# Designing a nanobody against a Chironomini globin

The target is a globin domain-containing protein from Chironomini.

Target sequence: MVKTPPFKELTEEQAKLVQTDWDYIKTQANEILYNFFEKFPGNQKQFKAFIGKDLDDIKDTPEFADHAEKIATLFGQVIENLAKDSTKIKELINDMGLRHKDRGISKFAFLEFREAFMDFLRFNVGGSLDGMQAWTDALDSIYHVIFNNLDGTPVH

Starting nanobody, numbered sequentially along the chain: EVQLVESGGGLVQPGGSLRLSCAASGFTFDRSYDAWFRQAPGKEREGVSGIPLRGGYTYYADSVKGRFTISSDNAKNTVYLQMNSLRPEDTAVYYCARVNRLSVRPDREKYYDYWGKGTLVTVSS

Predicted complex (target, then binder):
């Protein structure tokens, strides 16, 4: 059984570290999604528009950009509220989590996304101890909410 | 208008050293990654080393680890490749490359949008 730490609010300093890194990478949503599918190709099958297609053929399509932008929009909204409004963060993630539960998306797919995203961060913004810990803490809390939604117990 | 110009190539004896420079000019955007590639006669172009603008992963091909050092002077918009303990196998045209996209595969030439014309390095007795 996959477990996550309980939801925990970031400090203002941690939130600032995450926000600074996000400001650098937020315009690269297509590359975040590309890296995810390249690292874990099995996840491409979960998207009707991408089933059976070569990743390099789909990466420049409007459908790919639209999905990447949805990921970036949600992340941006969550990150904006770190150390500010945990209720808003929970609301945003509960809404997303319910939609993915209805589609039957597994916890393992979310864990693979998290691994790919952390690799993307390390390769592109670096691995300062405090910065990576801040991201780990943020993702732990986000994933706690996601996994509770997948288990049918939304967080309030 | 964007231009990458390599310099510092030449003829050197085995065991010698060279320092390559890549001067960038004419760009109006930030880059994400700079890299050196090389192409020996009759071979495919291969990644040698790469360096990110901020933080992140510095890449070295296994064949050059411990002998080559990539560095940057971002104020001068210049990237360097210090090549020590040179071997005849290092003979190649060395190319500087730049990209503004983020990637976890900095060794793959398809991810680079801007290229210099190359500088020849010959390691020979």
């Amino acid at each position: 059984m996959v477990k996550t730490p309980p939801f925990k609010e970031l400090t203002e300093e941690q939130a600032k570290l995450v926000q600074t890194d996000w400001d650098y990478i937020k315009t690269q949503a297509n590359e975040i999604l590309y890296n995810f599918f390249e690292k874990f190709p099995g996840n491409q099958k979960q998207f009707k528009a991408f089933i059976g297609k070569d990743l390099d053929d789909i990466k420049d399509t409007p459908e790919f950009a639209d999905h990447a932008e949805k990921i970036a929009t949600l992340f941006g909204q969550v990150i904006e509220n770190l150390a500010k409004d945990s209720t808003k963060i929970k609301e945003l993630i509960n809404d997303m989590g319910l939609r993915h539960k209805d589609r039957g998306i597994s916890k393992f797919a979310f864990l693979e996304f998290r691994e790919a995203f952390m690799d993307f961060l390390r390769f592109n913004v670096g691995g300062s101890l405090d910065g990576m810990q801040a991201w780990t803490d943020a993702l732990d809390s986000i994933y706690h909410v996601i996994f509770n939604n997948l288990d049918g117990t939304p967080v309030h | 208008e964007v231009q990458l110009v390599e310099s510092g190539g030449g003829l050197v004896q085995p065991g010698g050293s060279l320092r390559l420079s890549c001067a960038a000019s004419g760009f109006t955007f930030d880059r994400s990654y700079d890299a050196w590639f090389r192409q020996a006669p009759g071979k495919e172009r291969e990644g040698v080393s790469g360096i990110p603008l901020r933080g992140g992963y510095t890449y070295y091909a296994d064949s050059v680890k411990g002998r080559f050092t990539i560095s940057s002077d971002n104020a001068k918009n210049t990237v360097y490749l210090q090549m020590n303990s040179l071997r005849p196998e290092d003979t190649a045209v060395y190319y500087c490359a730049r990209v503004n996209r983020l990637s976890v595969r900095p060794d793959r030439e398809k991810y680079y949008d801007y290229w210099g014309k190359g500088t020849l390095v010959t390691v020979s007795s």

Every structure here is a prediction, and all statements about binding are inferred from those models rather than measured.

## CDR2 and the edge of CDR3

Round 1 tests G56Y on the starting design, which serves as the reference. Gly56, in CDR2, only skims the target from Arg122 to Gly126. The change is predicted to impair binding. No reliable pose emerges; perhaps tyrosine crowds the loop or cannot adopt glycine's backbone shape.

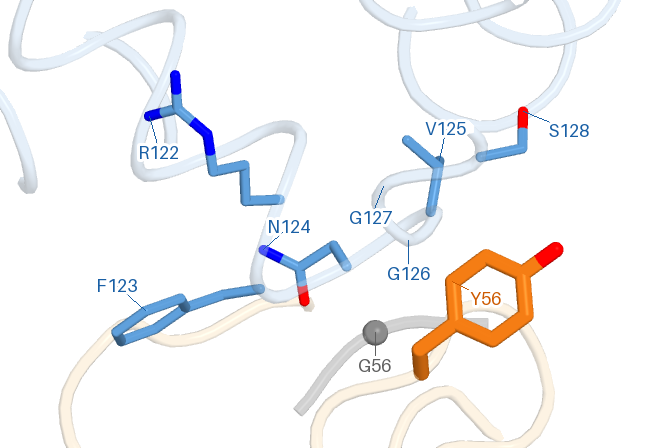
G56Y overlaid on the reference pose near target Arg122 to Ser128, with the old side chain gray, the new one orange and target residues blue. Dashes in these pictures mark polar contacts in a single prediction; the description keeps to bonds found in a majority of the models.

Round 2 makes R105I in CDR3, where arginine grazes target Glu38. The modelled interaction gets much weaker, and the pose becomes uncertain. So faint a contact does not explain the loss, though isoleucine's branching close to the backbone may suit this position poorly.

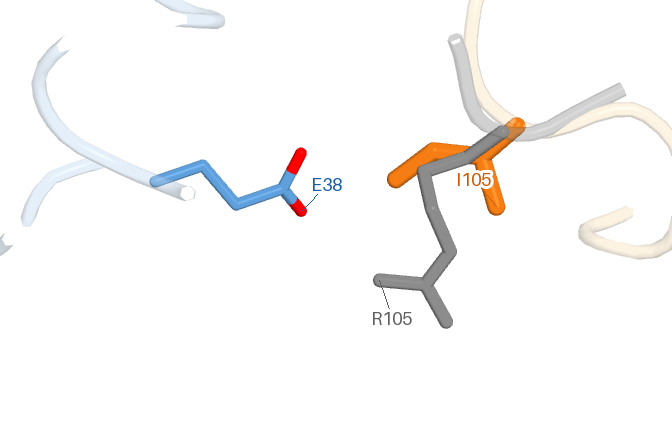
R105I overlaid on the reference pose beside target Glu38.

In round 3, G55F replaces a CDR2 glycine that brushes target Val125. This variant is expected to be a weaker binder. It cannot be placed with confidence, possibly because there is little room for a ring.

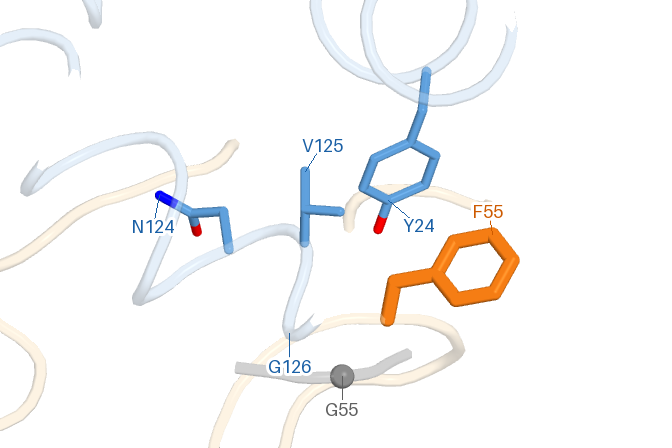
G55F near target Tyr24, Asn124, Val125 and Gly126.

Round 4, S32P/G55Y, alters the same glycine along with CDR1 Ser32, which has no lasting target contact. The pair is predicted to be very harmful and yields no dependable pose. Bulk at 55 is again a suspect, but proline could also distort CDR1.

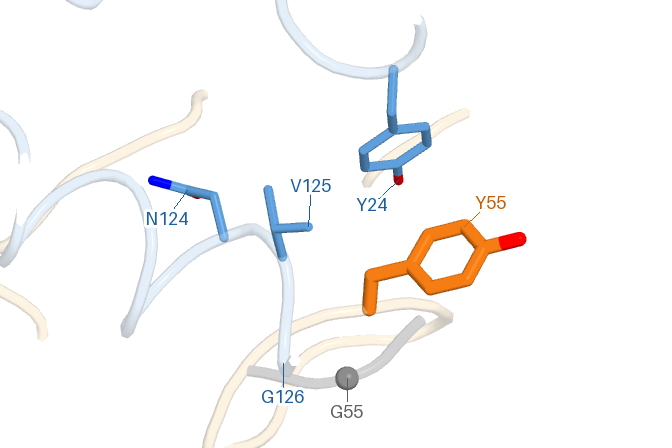
G55Y near target Tyr24 and Asn124 to Gly126.

## CDR3 along the target helices

Round 5 combines S32G/N100R/S103Y/Y111F. Ser32 has no steady partner, while Asn100 and Ser103 make backbone hydrogen bonds to target Gln28 and Asn124, respectively. Tyr111 rests on target Tyr34 and hydrogen-bonds to Glu38. Together the changes are predicted to diminish binding. With four changes and no trustworthy pose, the cause cannot be assigned.

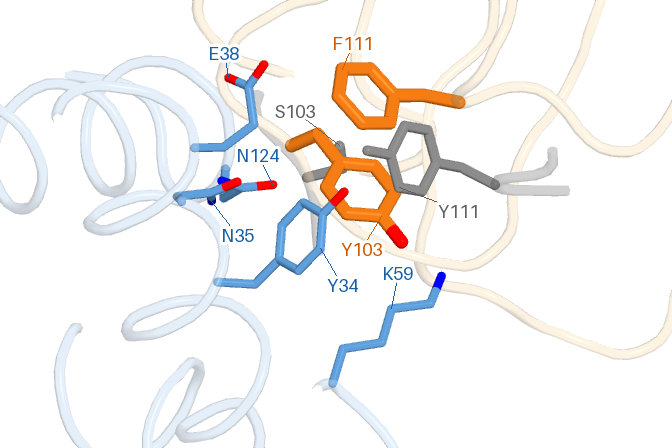
S103Y and Y111F with target Tyr34, Asn35, Glu38, Lys59 and Asn124.

Round 6 tries G55S/S103T/V104T/R105F. In the reference, Gly55 and Arg105 lightly touch target Val125 and Glu38, Ser103 bonds to Asn124, and Val104 lies against Asn35, Phe120 and Phe123. The modelled interaction gets stronger, and this design becomes the reference.

Ser55 makes only glancing contacts, and Thr103 preserves the backbone bond. Thr104 stays against both target phenylalanines and adds hydrogen bonds to Asn35, while Phe105 packs against Asn35 and Glu38. Binder Tyr33 and Pro106 settle onto target Phe123, although the bonds from binder Asn100 to Gln28 and Lys110 to Tyr34 disappear. The added packing and bonding plausibly outweigh these losses, but no single change can take the credit.

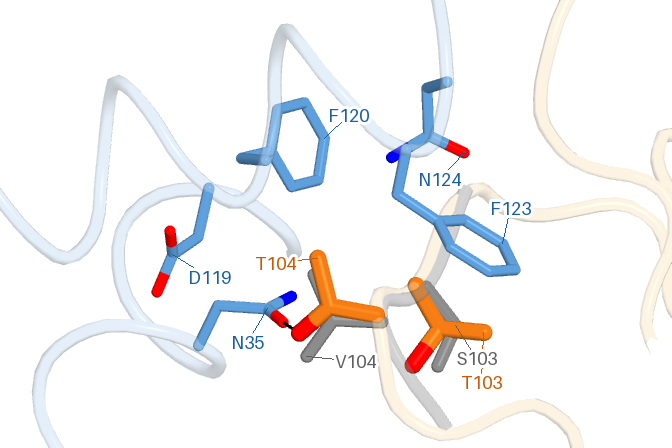
V104T and S103T among target Asn35, Asp119, Phe120, Phe123 and Asn124.

## Contacts around target Phe123, Glu38 and Tyr24

Round 7 introduces Y33D at the CDR1 tyrosine now resting on target Phe123. Predicted binding is greatly impaired, and no convincing pose is found. A short, charged aspartate is probably a poor substitute for a ring beside this nonpolar surface.

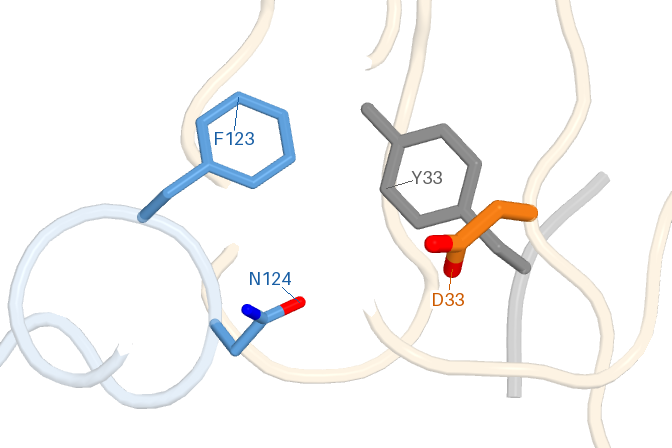
Y33D beside target Phe123 and Asn124.

Round 8 makes Y111P, replacing the CDR3 residue that contacts target Tyr34 and Glu38. The result is expected to be a far weaker binder. Its pose is unresolved, but proline restricts the backbone and lacks an amide hydrogen, so it may disturb the base of the loop.

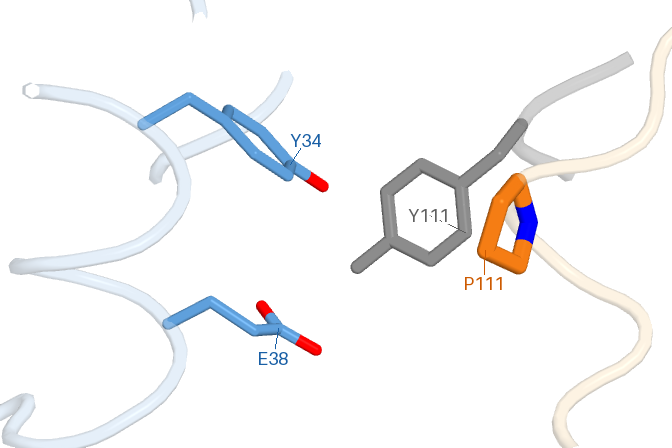
Y111P near target Tyr34 and Glu38.

Round 9 pairs T104I/F105R. Thr104 bonds to target Asn35 and touches Phe120 and Phe123; Phe105 lies against Asn35 and Glu38. This combination is predicted to be harmful. Ile104 packs against the same three residues but loses the hydrogen bonds, and Arg105 trades packing for a salt bridge to Glu38. An exposed salt bridge may not repay those losses, though the two changes are not separated here.

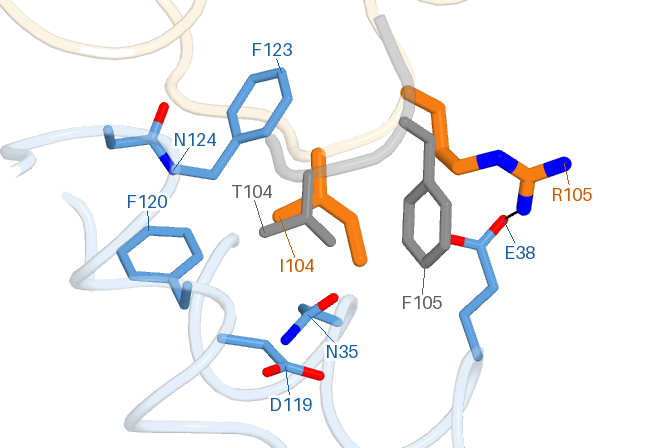
T104I and F105R with target Asn35, Glu38, Asp119, Phe120, Phe123 and Asn124.

In round 10, R54L shortens a CDR2 side chain lying against target Tyr24. The modelled interaction gets weaker. Leucine hardly reaches the ring, suggesting that reach matters more here than hydrophobicity alone.

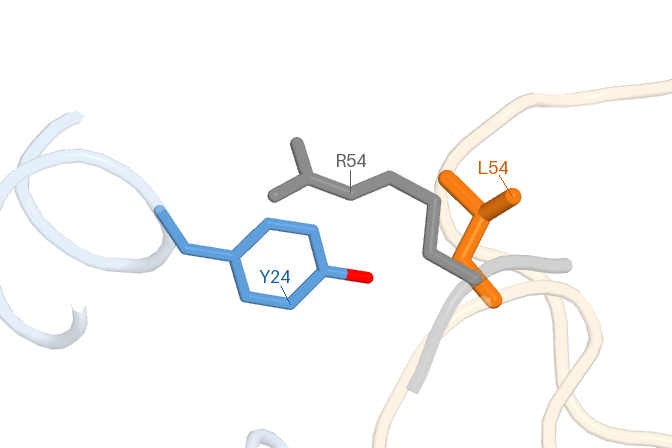
R54L beside target Tyr24.

Round 11 tests Y33W/Y57V/P106L/K110V. Tyr33, Tyr57 and Pro106 all pack against target Phe123, with Tyr57 also joined to it by a backbone-to-backbone hydrogen bond. Lys110 forms salt bridges with target Glu38 and Asp56. The set is predicted to diminish binding sharply and leaves no credible pose. Reshaping three neighbors of Phe123 while removing a paired charge may be too disruptive, but their individual effects are unknown.

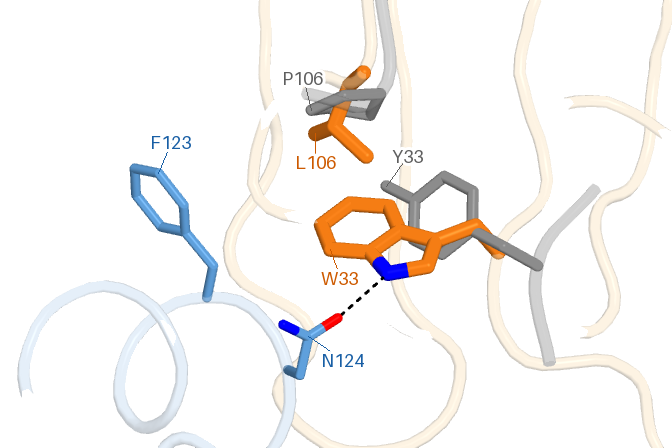
Y33W and P106L around target Phe123 and Asn124.

## The middle and base of CDR3

Round 12 makes T104I/Y111L. Thr104 sits between target Asn35 and the two phenylalanines, and Tyr111 contacts Tyr34 and Glu38. The pair is predicted to boost binding greatly and becomes the reference.

Ile104 keeps a backbone bond to target Asn35 and packs against Asn35, Lys39, Asp119, Phe120 and Phe123. Leu111 has no steady target contact, so the tyrosine's contacts appear dispensable. Binder Tyr33 switches from packing on Phe123 to bonding with its backbone, Ser55 bonds to the Gly126 backbone, and Asn100 regains Gln28, while Phe105 leaves Asn35. Isoleucine may fill this site better than threonine. Yet the same change appears in round 9, so any benefit probably depends on its companions, such as Phe105 or Leu111.

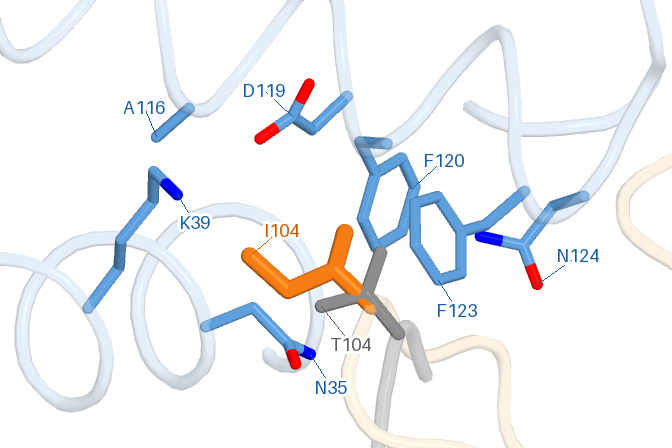
T104I among target Asn35, Lys39, Ala116, Asp119, Phe120, Phe123 and Asn124.

## The surface from target Asn124 to Tyr24

Round 13 tests P52N, at a CDR2 proline in faint contact with target Phe123. The change is predicted to improve binding and is carried into the reference. Asn52 hydrogen-bonds to the Phe123 backbone and to Asn124, against which it also packs. Binder Tyr33 gains a bond to Asn124, and Ser55 exchanges its Gly126 bond for one to the Phe123 backbone, while Tyr57 loses its backbone bond. An amide can both donate and accept hydrogen bonds, which likely suits this polar helix end better than proline does.

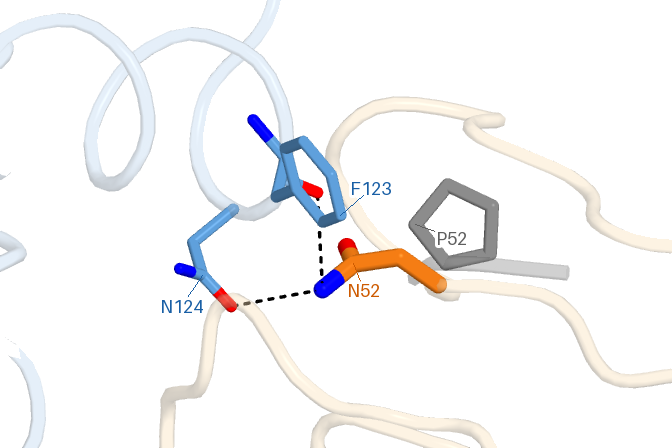
P52N beside target Phe123 and Asn124.

Round 14 makes R54Y, replacing the arginine against target Tyr24. It is predicted to be harmless but offers no clear gain, so arginine stays. Tyr54 keeps the contact and also reaches target Val125, suggesting that a long, flat-ended side chain serves with or without charge.

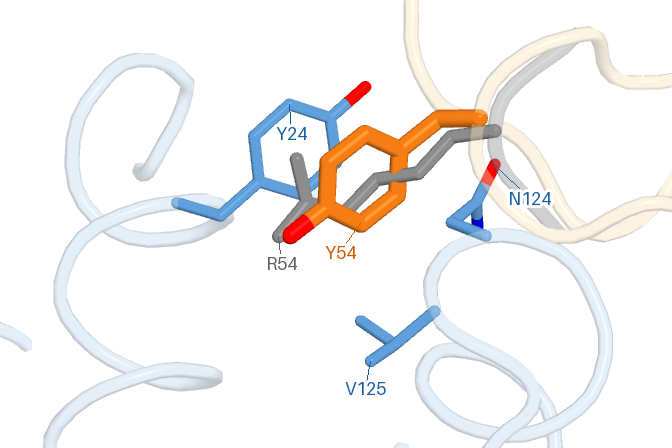
R54Y near target Tyr24, Asn124 and Val125.

Round 15 tries L102F. This CDR3 leucine nestles among target Tyr24, Ile25, Gln28, Phe120 and Asn124, with backbone bonds to Gln28 and Asn35. The modelled interaction is essentially unchanged, and leucine is retained. Phe102 adds packing against target Glu31, but both backbone bonds vanish, as does the bond from binder Asn100 to Gln28. The gain and losses may cancel.

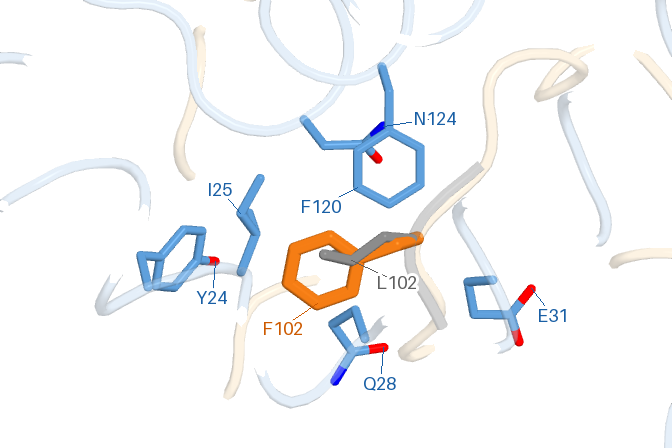
L102F among target Tyr24, Ile25, Gln28, Glu31, Phe120 and Asn124.

## What the predictions favor

The best design is the round 13 reference, carrying P52N/G55S/S103T/V104I/R105F/Y111L. It has a confidently modelled interface and is expected to be a much stronger binder than the start.

Final sequence: EVQLVESGGGLVQPGGSLRLSCAASGFTFDRSYDAWFRQAPGKEREGVSGINLRSGYTYYADSVKGRFTISSDNAKNTVYLQMNSLRPEDTAVYYCARVNRLTIFPDREKLYDYWGKGTLVTVSS

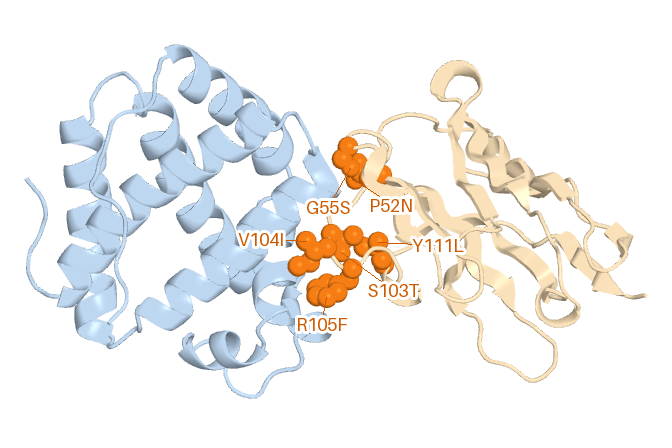
The final complex, with the target pale blue, the binder pale orange and side chains that differ from the start as orange spheres.

The predictions favor a hydrophobic center in CDR3. Leucine or phenylalanine at binder position 102 covers target Tyr24, Ile25 and Phe120, while Ile104, accompanied by Phe105 and Leu111, covers Phe120 and Phe123. Hydrogen bonds to target Gln28, Asn35 and Asn124 border this patch.

Target Phe123 takes two kinds of partner in the models: binder Tyr57 and Pro106 pack against it, while polar Tyr33, Asn52 and Ser55 bond to its backbone. Position 54 does best with arginine or tyrosine reaching target Tyr24. Binder Arg101, Arg108 and Lys110 pair with target Glu31, Glu38 and Asp56, respectively, though none is tested alone.

The predictions argue against aromatic rings at binder positions 55 and 56, aspartate at 33, leucine at 54, isoleucine at 105 and proline at 111.